Recognition of a ribonuclease inhibitor-like protein by an antibody Fv

A site that combines helix, strand and loop asks a binder to satisfy backbone hydrogen bonds, cover nonpolar side chains and accommodate charges of both signs. Here such a site belongs to a ribonuclease inhibitor-like protein from Megalobrama amblycephala. All structures and binding effects below are computed, and none is measured.

Target sequence: MSFNDLQDSGVKLLSDGLKSPNCQLEKLRLCGCKVTDIGCGYLASALRSNPSHLRELDLRGNNLGESGVKMLSDLLNDPNCTLNKFMYVEQ

Starting antibody: VH: QVQLRESGPGLVKPSQTLSLTCTVSGDSITRNSTQWNWIRQRPGRGLEWIGYIDRHGDTDYNPSLRSRIAISLETAKNQLSLRLSSVSAADTAIYYCARETLGLEIYYSYWAFDFWGQGTLVTVSS VL: DIQMTQSPSSLSASVGDRVTITCRASHNITILLNWYQQKPGKAPKLLIYAASHLQSGVPSRFSGSGSRTDFTLTISSLQPEDFAAYYCQQYWDYPYTFGQGTRLEIK

The two are predicted to dock like this:
């Protein structure tokens, strides 16, 4: 599943959907979507609320910042979280 | 400390299935943020990525080989396997397994093959 | 598929020489490029990841640079153990692809 030009506010709306226990999305691509540490916060909260499905998160082409990276990379060490592949490179 | 070792028949007849096993020691094949890969080196062709499997059993294969490949895990033995069906002389190669791990930097993530097996030669010949 | 083209295909050099090997990607891969060394009869060994970062245990005479489509591997003063084949590899997108290799031989 891929999106373009969402920005942090769009990521918030997407994250509300990701929290749903009916959401079984395994791969999410948000490349070049102007996601910042604010959007990373929304995604991290969603994945902690629904940790058992997402396996790949692609955020290449965004400027996440050190805080954003930390919030999402902490999920890689959570034994209840299925996230295995996390990609980013700043623009 | 981490070691990977390929094993399997060195000679396979055309049209048969090539089957290889990679045994991992000093690490777990269910390790987080890790993909386990097969890579081959055909004479005169350099290195060719075959595919990977991760701890969830998710795979991705080189499109050039996808219809003939199956990669699987044997968690109890800490092993991964490769099956390549309908082989021909073009499949003669050294086959490597390799660990691919995620590294995190402030501004980028990276993935690299940080440990490789010694490789095993498979010859396809009548 | 992303094609990776290395230059030169082979190179003869003497101990102490400075050597540069280039790798060009058919697509913008940002910095998502690795370099491997392969000695005869051995498996490849990771030298450099993310275009420019030295893997642990690799001598500082090795360096990498570049971004987007054009990348270089430099060996500042060749040692006898550096005569090997060298491969670049992109990991921007699947399938992962390697350059065709550069054989570095003793002169």
């Amino acid at each position: 599943m891929s999106f373009n030009d969402l920005q942090d506010s769009g990521v918030k709306l997407l994250s509300d959907g990701l929290k749903s226990p009916n959401c079984q999305l395994e791969k999410l691509r948000l490349c070049g979507c102007k996601v910042t540490d604010i959007g990373c916060g929304y995604l991290a909260s969603a994945l902690r609320s629904n940790p058992s499905h997402l396996r790949e998160l692609d955020l290449r082409g965004n400027n996440l910042g050190e805080s954003g990276v930390k919030m999402l990379s902490d999920l890689l060490n959570d034994p209840n979280c299925t996230l295995n592949k996390f990609m980013y490179v700043e623009q | 400390q981490v070691q990977l070792r390929e094993s399997g028949p060195g000679l396979v007849k055309p049209s048969q299935t090539l089957s290889l096993t990679c045994t991992v020691s000093g690490d777990s094949i269910t390790r987080n943020s890790t993909q386990w890969n097969w890579i081959r080196q055909r004479p005169g062709r350099g290195l060719e990525w075959i595919g990977y499997i991760d701890r969830h059993g998710d795979t991705d294969y080189n499109p050039s080989l996808r219809s003939r490949i199956a990669i699987s895990l044997e968690t109890a033995k800490n092993q991964l396997s490769l099956r390549l069906s309908s082989v021909s002389a073009a499949d003669t190669a050294i086959y490597y397994c390799a660990r691919e791990t995620l590294g995190l930097e402030i501004y980028y993530s990276y993935w690299a093959f940080d440990f490789w097996g010694q490789g095993t030669l498979v010859t396809v010949s009548s | 598929d992303i094609q990776m083209t290395q230059s030169p295909s082979s190179l003869s050099a003497s101990v102490g020489d400075r050597v540069t090997i280039t790798c060009r990607a058919s697509h913008n891969i940002t910095i998502l490029l690795n370099w491997y060394q392969q000695k005869p009869g051995k498996a490849p060994k990771l030298l450099i990841y993310a275009a420019s970062h030295l893997q642990s245990g690799v001598p500082s005479r090795f360096s990498g640079s570049g971004s987007r489509t054009d990348f270089t591997l430099t060996i500042s003063s060749l040692q006898p153990e550096d005569f090997a084949a060298y491969y670049c590899q992109q990991y921007w997108d699947y399938p992962y692809t390697f350059g065709q290799g550069t054989r570095l031989e003793i002169k």

The prefixes H: and L: mark the binder's heavy and light chains, and target residues carry no prefix. Numbering is sequential along each chain.

Initially, the third heavy-chain loop (CDR-H3) runs along Lys85 to Glu90, while CDR-H1 and CDR-H2 gather around Asn84. The light chain reaches Arg60 and Lys85. Each variant is built on the incumbent, the best design so far.

1. Grafting H:S33R/Y107S/W111Y onto the starting design improves its predicted grip. H:Arg33 trades a backbone hydrogen bond to Asn84 for contact with Leu76 and a bond to Asn77 on the helix. H:Tyr111 lies against Lys85 as tryptophan did and adds a bond to the Phe86 backbone, while H:Ser107 preserves the Glu90 contacts. The new polar pairings plausibly help, although no mutation is isolated. All three are carried forward.

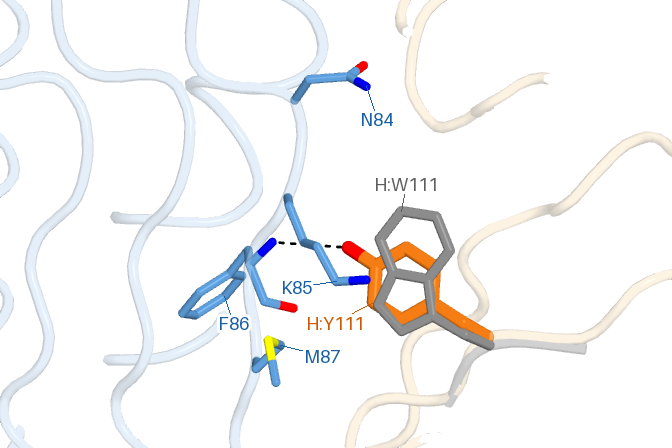
H:W111Y is shown with the old side chain in gray, the new in orange, and target residues Asn84 to Met87 in blue. These views use one predicted model apiece and draw its polar contacts as dashes; the text counts only contacts that most of the models share.

2. The computed effect of H:H56L/E105M on binding is unfavorable. Leucine at H:56 touches Arg55 and Thr82 but cannot reproduce histidine's hydrogen bond to the Thr82 backbone, a likely cost. H:Met105 keeps the main-chain bond to Tyr88, while CDR-H1 loses contacts with Leu76 and Asn84. The incumbent stands.

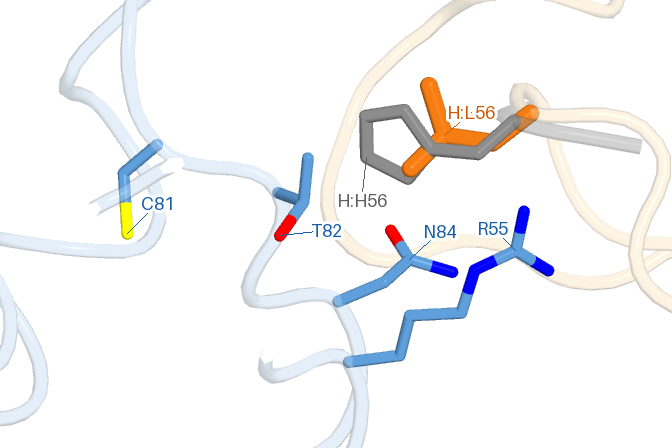
H:H56L is shown with Arg55, Cys81, Thr82 and Asn84.

3. Should the binder carry L:I31M/Y91Q, its affinity is expected to fall. Methionine settles against Val89, which isoleucine only grazed, and position L:91 stays at the fringe of Arg60. These contacts do not explain the decline, and both mutations are dropped.

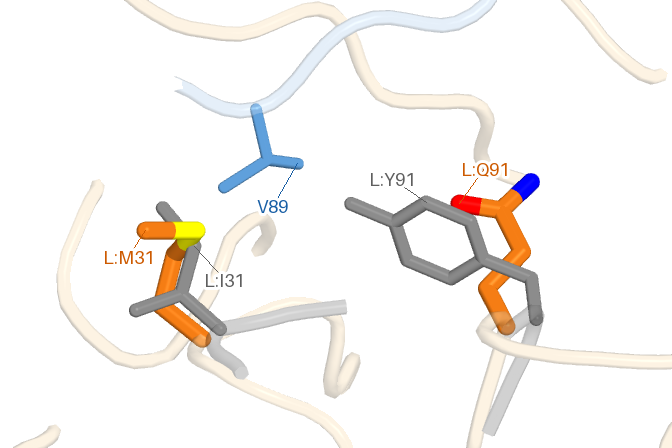
L:I31M/Y91Q is shown with Val89.

4. The pair H:D54S/L:Y94E is predicted to enhance affinity. In CDR-L3, glutamate replaces tyrosine's hydrogen bond to Lys85 with a salt bridge, despite the like charge of nearby Glu56. H:Ser54 fits more closely against Asn84 than aspartate did, and H:Gln35 gains a bond there as H:Thr34 loses one. Charge pairing and closer fit may both contribute, and this variant becomes the incumbent.

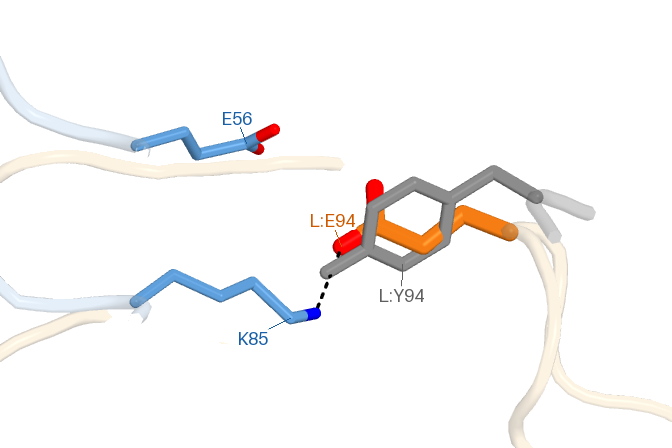
L:Y94E is shown with Glu56 and Lys85.

5. With H:S54R/S109T/L:L32R in place, the modelled binder falls far short of the incumbent. Previously H:Ser54 rested on Asn84, H:Ser109 bonded to the Phe86 and Tyr88 backbone, and L:Leu32 skirted Arg60. The variant cannot be placed reliably on the target, so its contacts offer no explanation. It is discarded.

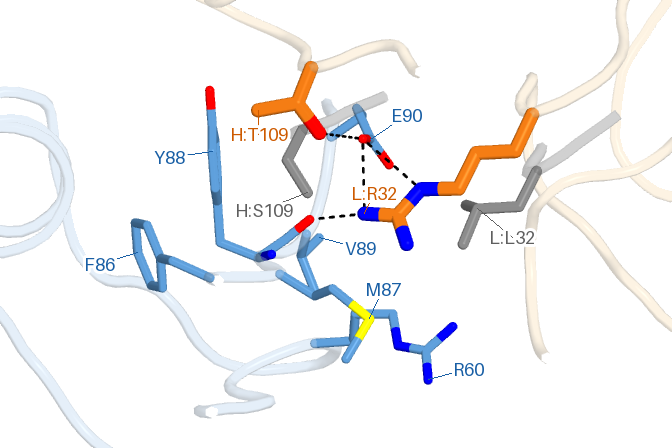
H:S109T/L:L32R is shown with Arg60 and Phe86 to Glu90.

6. The predicted interaction between the target and the H:S109I/L:T30A variant suffers. Isoleucine keeps the main-chain pairing with Tyr88 and lies against Phe86 and Tyr88, but gives up serine's side-chain bonds to their backbone. Its bulk may also disturb H:Leu104, which loses Tyr88. L:Ala30 moves closer to Val89, but neither mutation is kept.

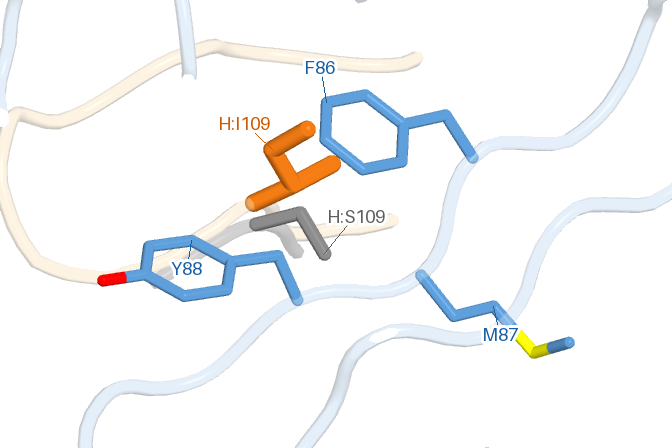
H:S109I is shown with Phe86, Met87 and Tyr88.

7. Adding H:L102I/Y108F/S109D to the incumbent greatly loosens its computed grip. H:Ile102 remains peripheral, and H:Phe108 retains tyrosine's contacts. H:Asp109 bonds to the backbone of Tyr88 and Val89, but loses serine's bond to Phe86 and the main-chain pairing with Tyr88. Burying a carboxylate against this strand is probably costly. The set is rejected.

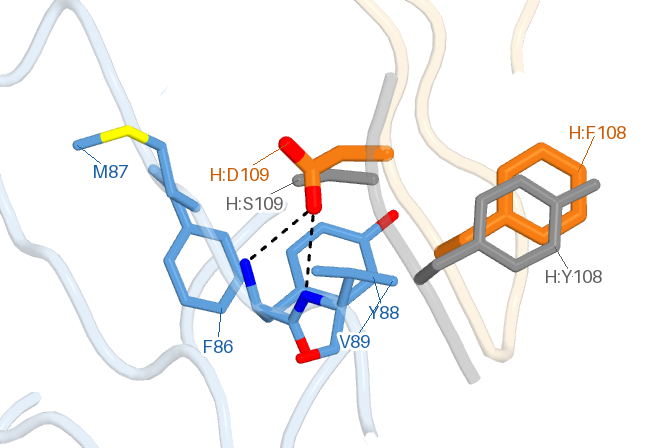
H:Y108F/S109D is shown with Phe86 to Val89.

8. For H:Y108I/S109Y, the predicted effect on binding is strongly unfavorable. H:Tyr109 reaches Val69 and Ser73 on the helix but forfeits serine's side-chain bonds to the target backbone. H:Ile108 loses both the bond to Tyr88 and the contact with Val89. The wider reach apparently cannot repay these losses, and the incumbent remains.

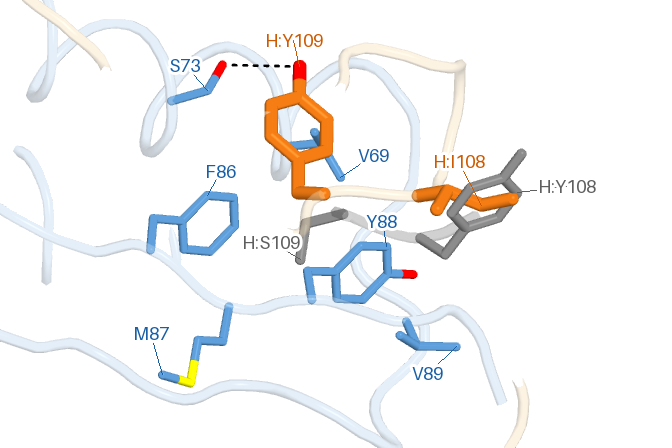
H:Y108I/S109Y is shown with Val69, Ser73 and Phe86 to Val89.

9. If the binder carries H:R33K/L:I31L, its predicted affinity holds about steady. Lysine leans on Leu76 as arginine does, consistent with their similar aliphatic stems. Leucine at L:31 gives up only a marginal contact with Val89. Neither is adopted.

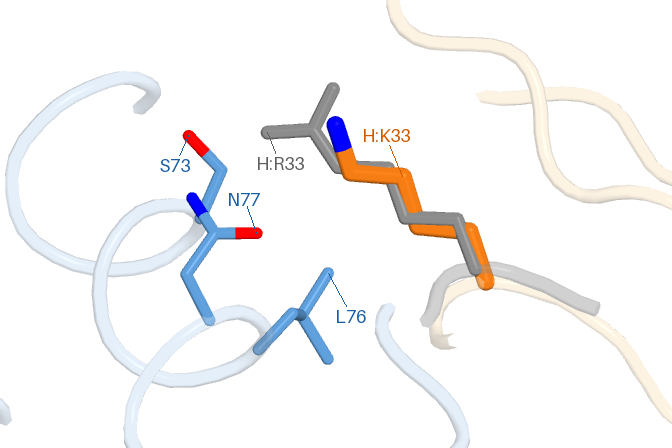
H:R33K is shown with Ser73, Leu76 and Asn77.

10. The combination H:L104I/L:T30S is computed to be affinity-enhancing. Where leucine lay on Tyr88, H:Ile104 spans Ser73 and Phe86, so its different branching may suit the junction of helix and strand. H:Arg33 exchanges its Leu76 contact for bonds to Asn77 and the Ser73 backbone, and H:Ile106 meets Glu66. Position L:30 stays marginal to Val89. Both mutations enter the incumbent, their contributions unresolved.

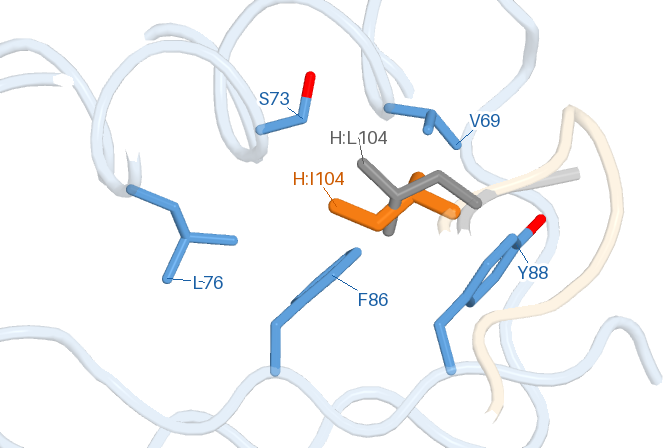
H:L104I is shown with Val69, Ser73, Leu76, Phe86 and Tyr88.

11. With H:E105S/I106V in place, the binder roughly matches the incumbent in predicted binding. Serine, like glutamate, only brushes Val69, and valine preserves isoleucine's contact with Glu66. Little changes at the interface, and the incumbent is retained.

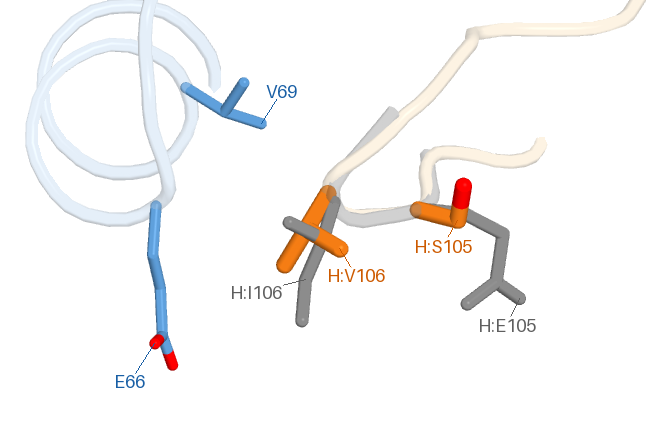
H:E105S/I106V is shown with Glu66 and Val69.

12. The modelled interaction with the H:N32S/S109Q variant suffers badly. H:Ser32 gains a hydrogen bond to Asn77, but H:Gln109 loses the bond to the Phe86 backbone while keeping those to Tyr88. H:Ile104 also leaves Phe86, suggesting that the longer side chain crowds its neighbor. The pair is dropped.

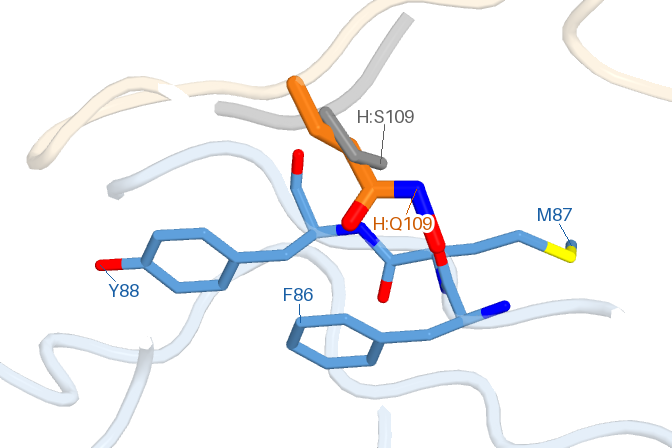
H:S109Q is shown with Phe86, Met87 and Tyr88.

13. Grafting H:N32P/Q35F/L:H53N onto the incumbent leaves its predicted grip essentially unchanged. H:Phe35 exchanges a hydrogen bond to Asn84 for packing against Asn84 and Lys85, and new CDR-H2 bonds to both may compensate. H:Pro32 remains peripheral, and position L:53 stays clear of the target. None is carried forward.

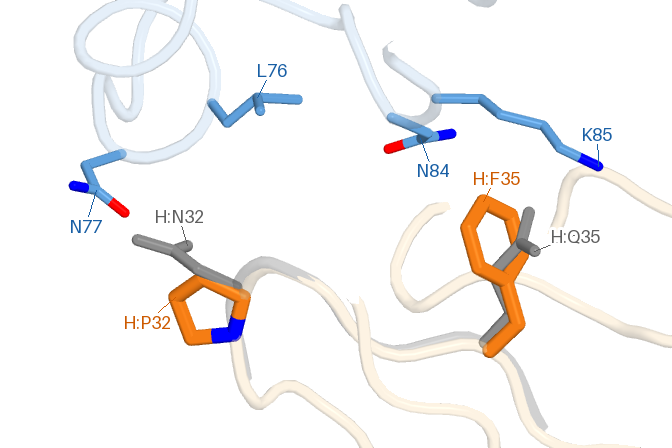
H:N32P/Q35F is shown with Leu76, Asn77, Asn84 and Lys85.

14. The expected effect of H:D58L/L:S30Y on binding is unfavorable. Leucine still touches Arg55 but removes a negative charge beside it, a possible electrostatic cost. L:Tyr30 makes fuller contact with Val89 than serine did. The contacts alone do not settle the cause, and the incumbent stands.

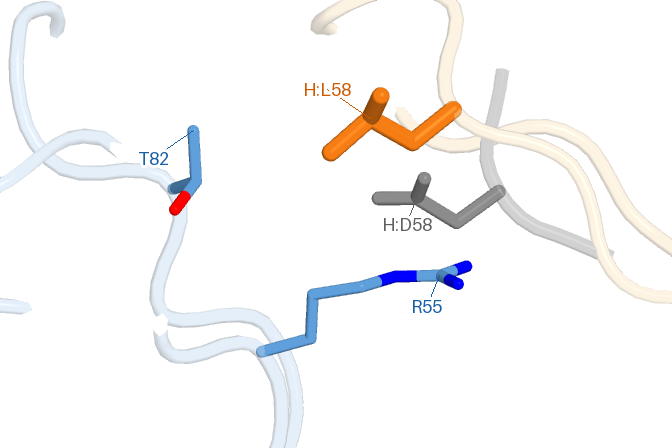
H:D58L is shown with Arg55 and Thr82.

15. Should the binder carry H:I106V/S109A, its computed affinity stays about level. Valine again maintains the Glu66 contact. Alanine loses serine's hydroxyl bonds but touches Phe86 and keeps the main-chain pairing with Tyr88. Small size therefore seems more important at H:109 than the hydroxyl, although new bonds elsewhere to Asn77 and Asn84 may mask a cost. The variant is not adopted.

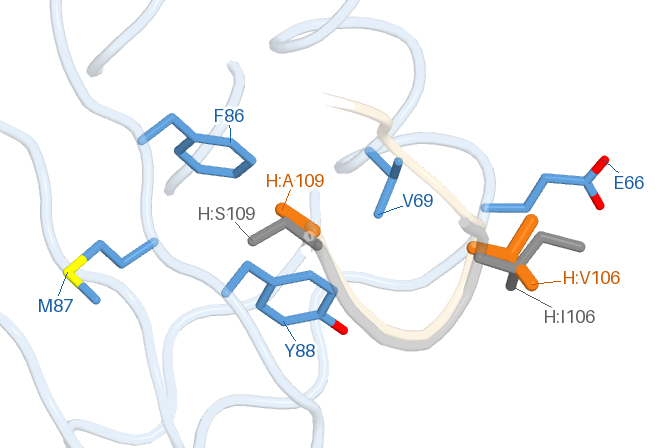
H:I106V/S109A is shown with Glu66, Val69 and Phe86 to Tyr88.

16. The pair H:I104Y/S107F is predicted to be affinity-neutral. H:Tyr104 keeps isoleucine's contacts, adds Leu76 and bonds to the Phe86 backbone, but H:Ser109 loses its own bond there, perhaps an even exchange. H:Phe107 engages Glu90 just as serine does. The incumbent is unchanged.

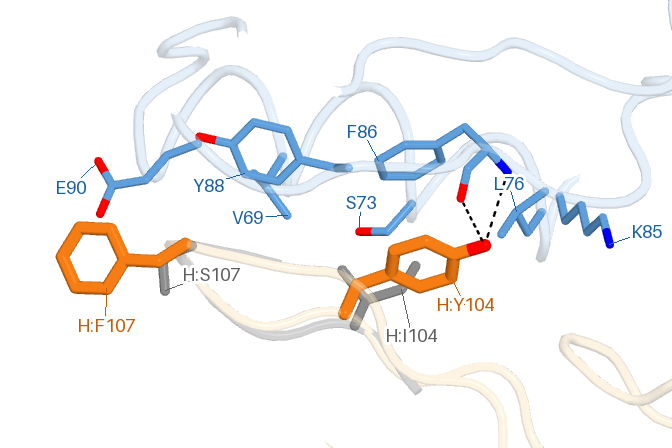
H:I104Y/S107F is shown with target residues including Ser73, Leu76, Phe86 and Glu90.

The best design overall is variant 10, which carries H:S33R/D54S/L104I/Y107S/W111Y and L:T30S/Y94E. It is predicted to bind far better than the starting antibody, and its interface is modelled with confidence.

Final sequence: VH: QVQLRESGPGLVKPSQTLSLTCTVSGDSITRNRTQWNWIRQRPGRGLEWIGYISRHGDTDYNPSLRSRIAISLETAKNQLSLRLSSVSAADTAIYYCARETLGIEISYSYYAFDFWGQGTLVTVSS VL: DIQMTQSPSSLSASVGDRVTITCRASHNISILLNWYQQKPGKAPKLLIYAASHLQSGVPSRFSGSGSRTDFTLTISSLQPEDFAAYYCQQYWDEPYTFGQGTRLEIK

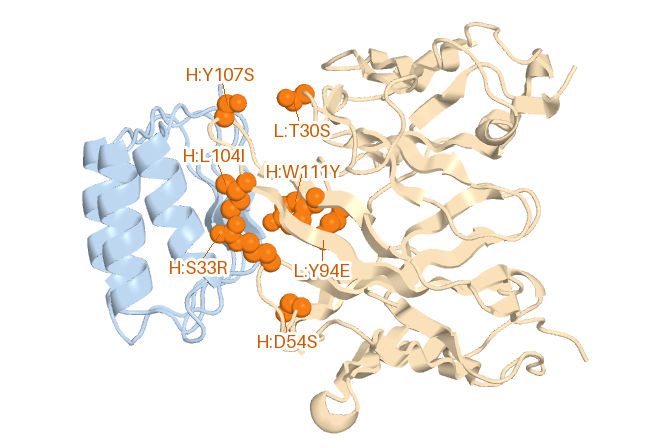
The final complex is shown with the target in pale blue, the binder in pale orange, and side chains that differ from the start as orange spheres.

The predictions favor a CDR-H3 that follows the target backbone from Phe86 to Glu90 with a small residue at H:109. Serine serves and alanine is tolerated, whereas every variant with a larger residue there fares worse, though always alongside other mutations. Around it, the favored design places tyrosine at H:111 to bond with the Phe86 backbone and isoleucine at H:104 to span Ser73 and Phe86, where tyrosine also appears acceptable. Position H:107, which pairs with Glu90 through its main chain, accepts small and aromatic side chains.

At the margins, the predictions favor a long basic residue at H:33 against the helix, serine at H:54 beside Asn84, and acidic partners for the target's positive charges: L:Glu94 for Lys85, with the unvaried L:Asp93 and H:Asp60 meeting Arg60 and Lys27. They caution against bulk or charge at H:109, against leucine in place of polar H:His56 or H:Asp58, and against assuming that extra packing on Val89 will strengthen binding.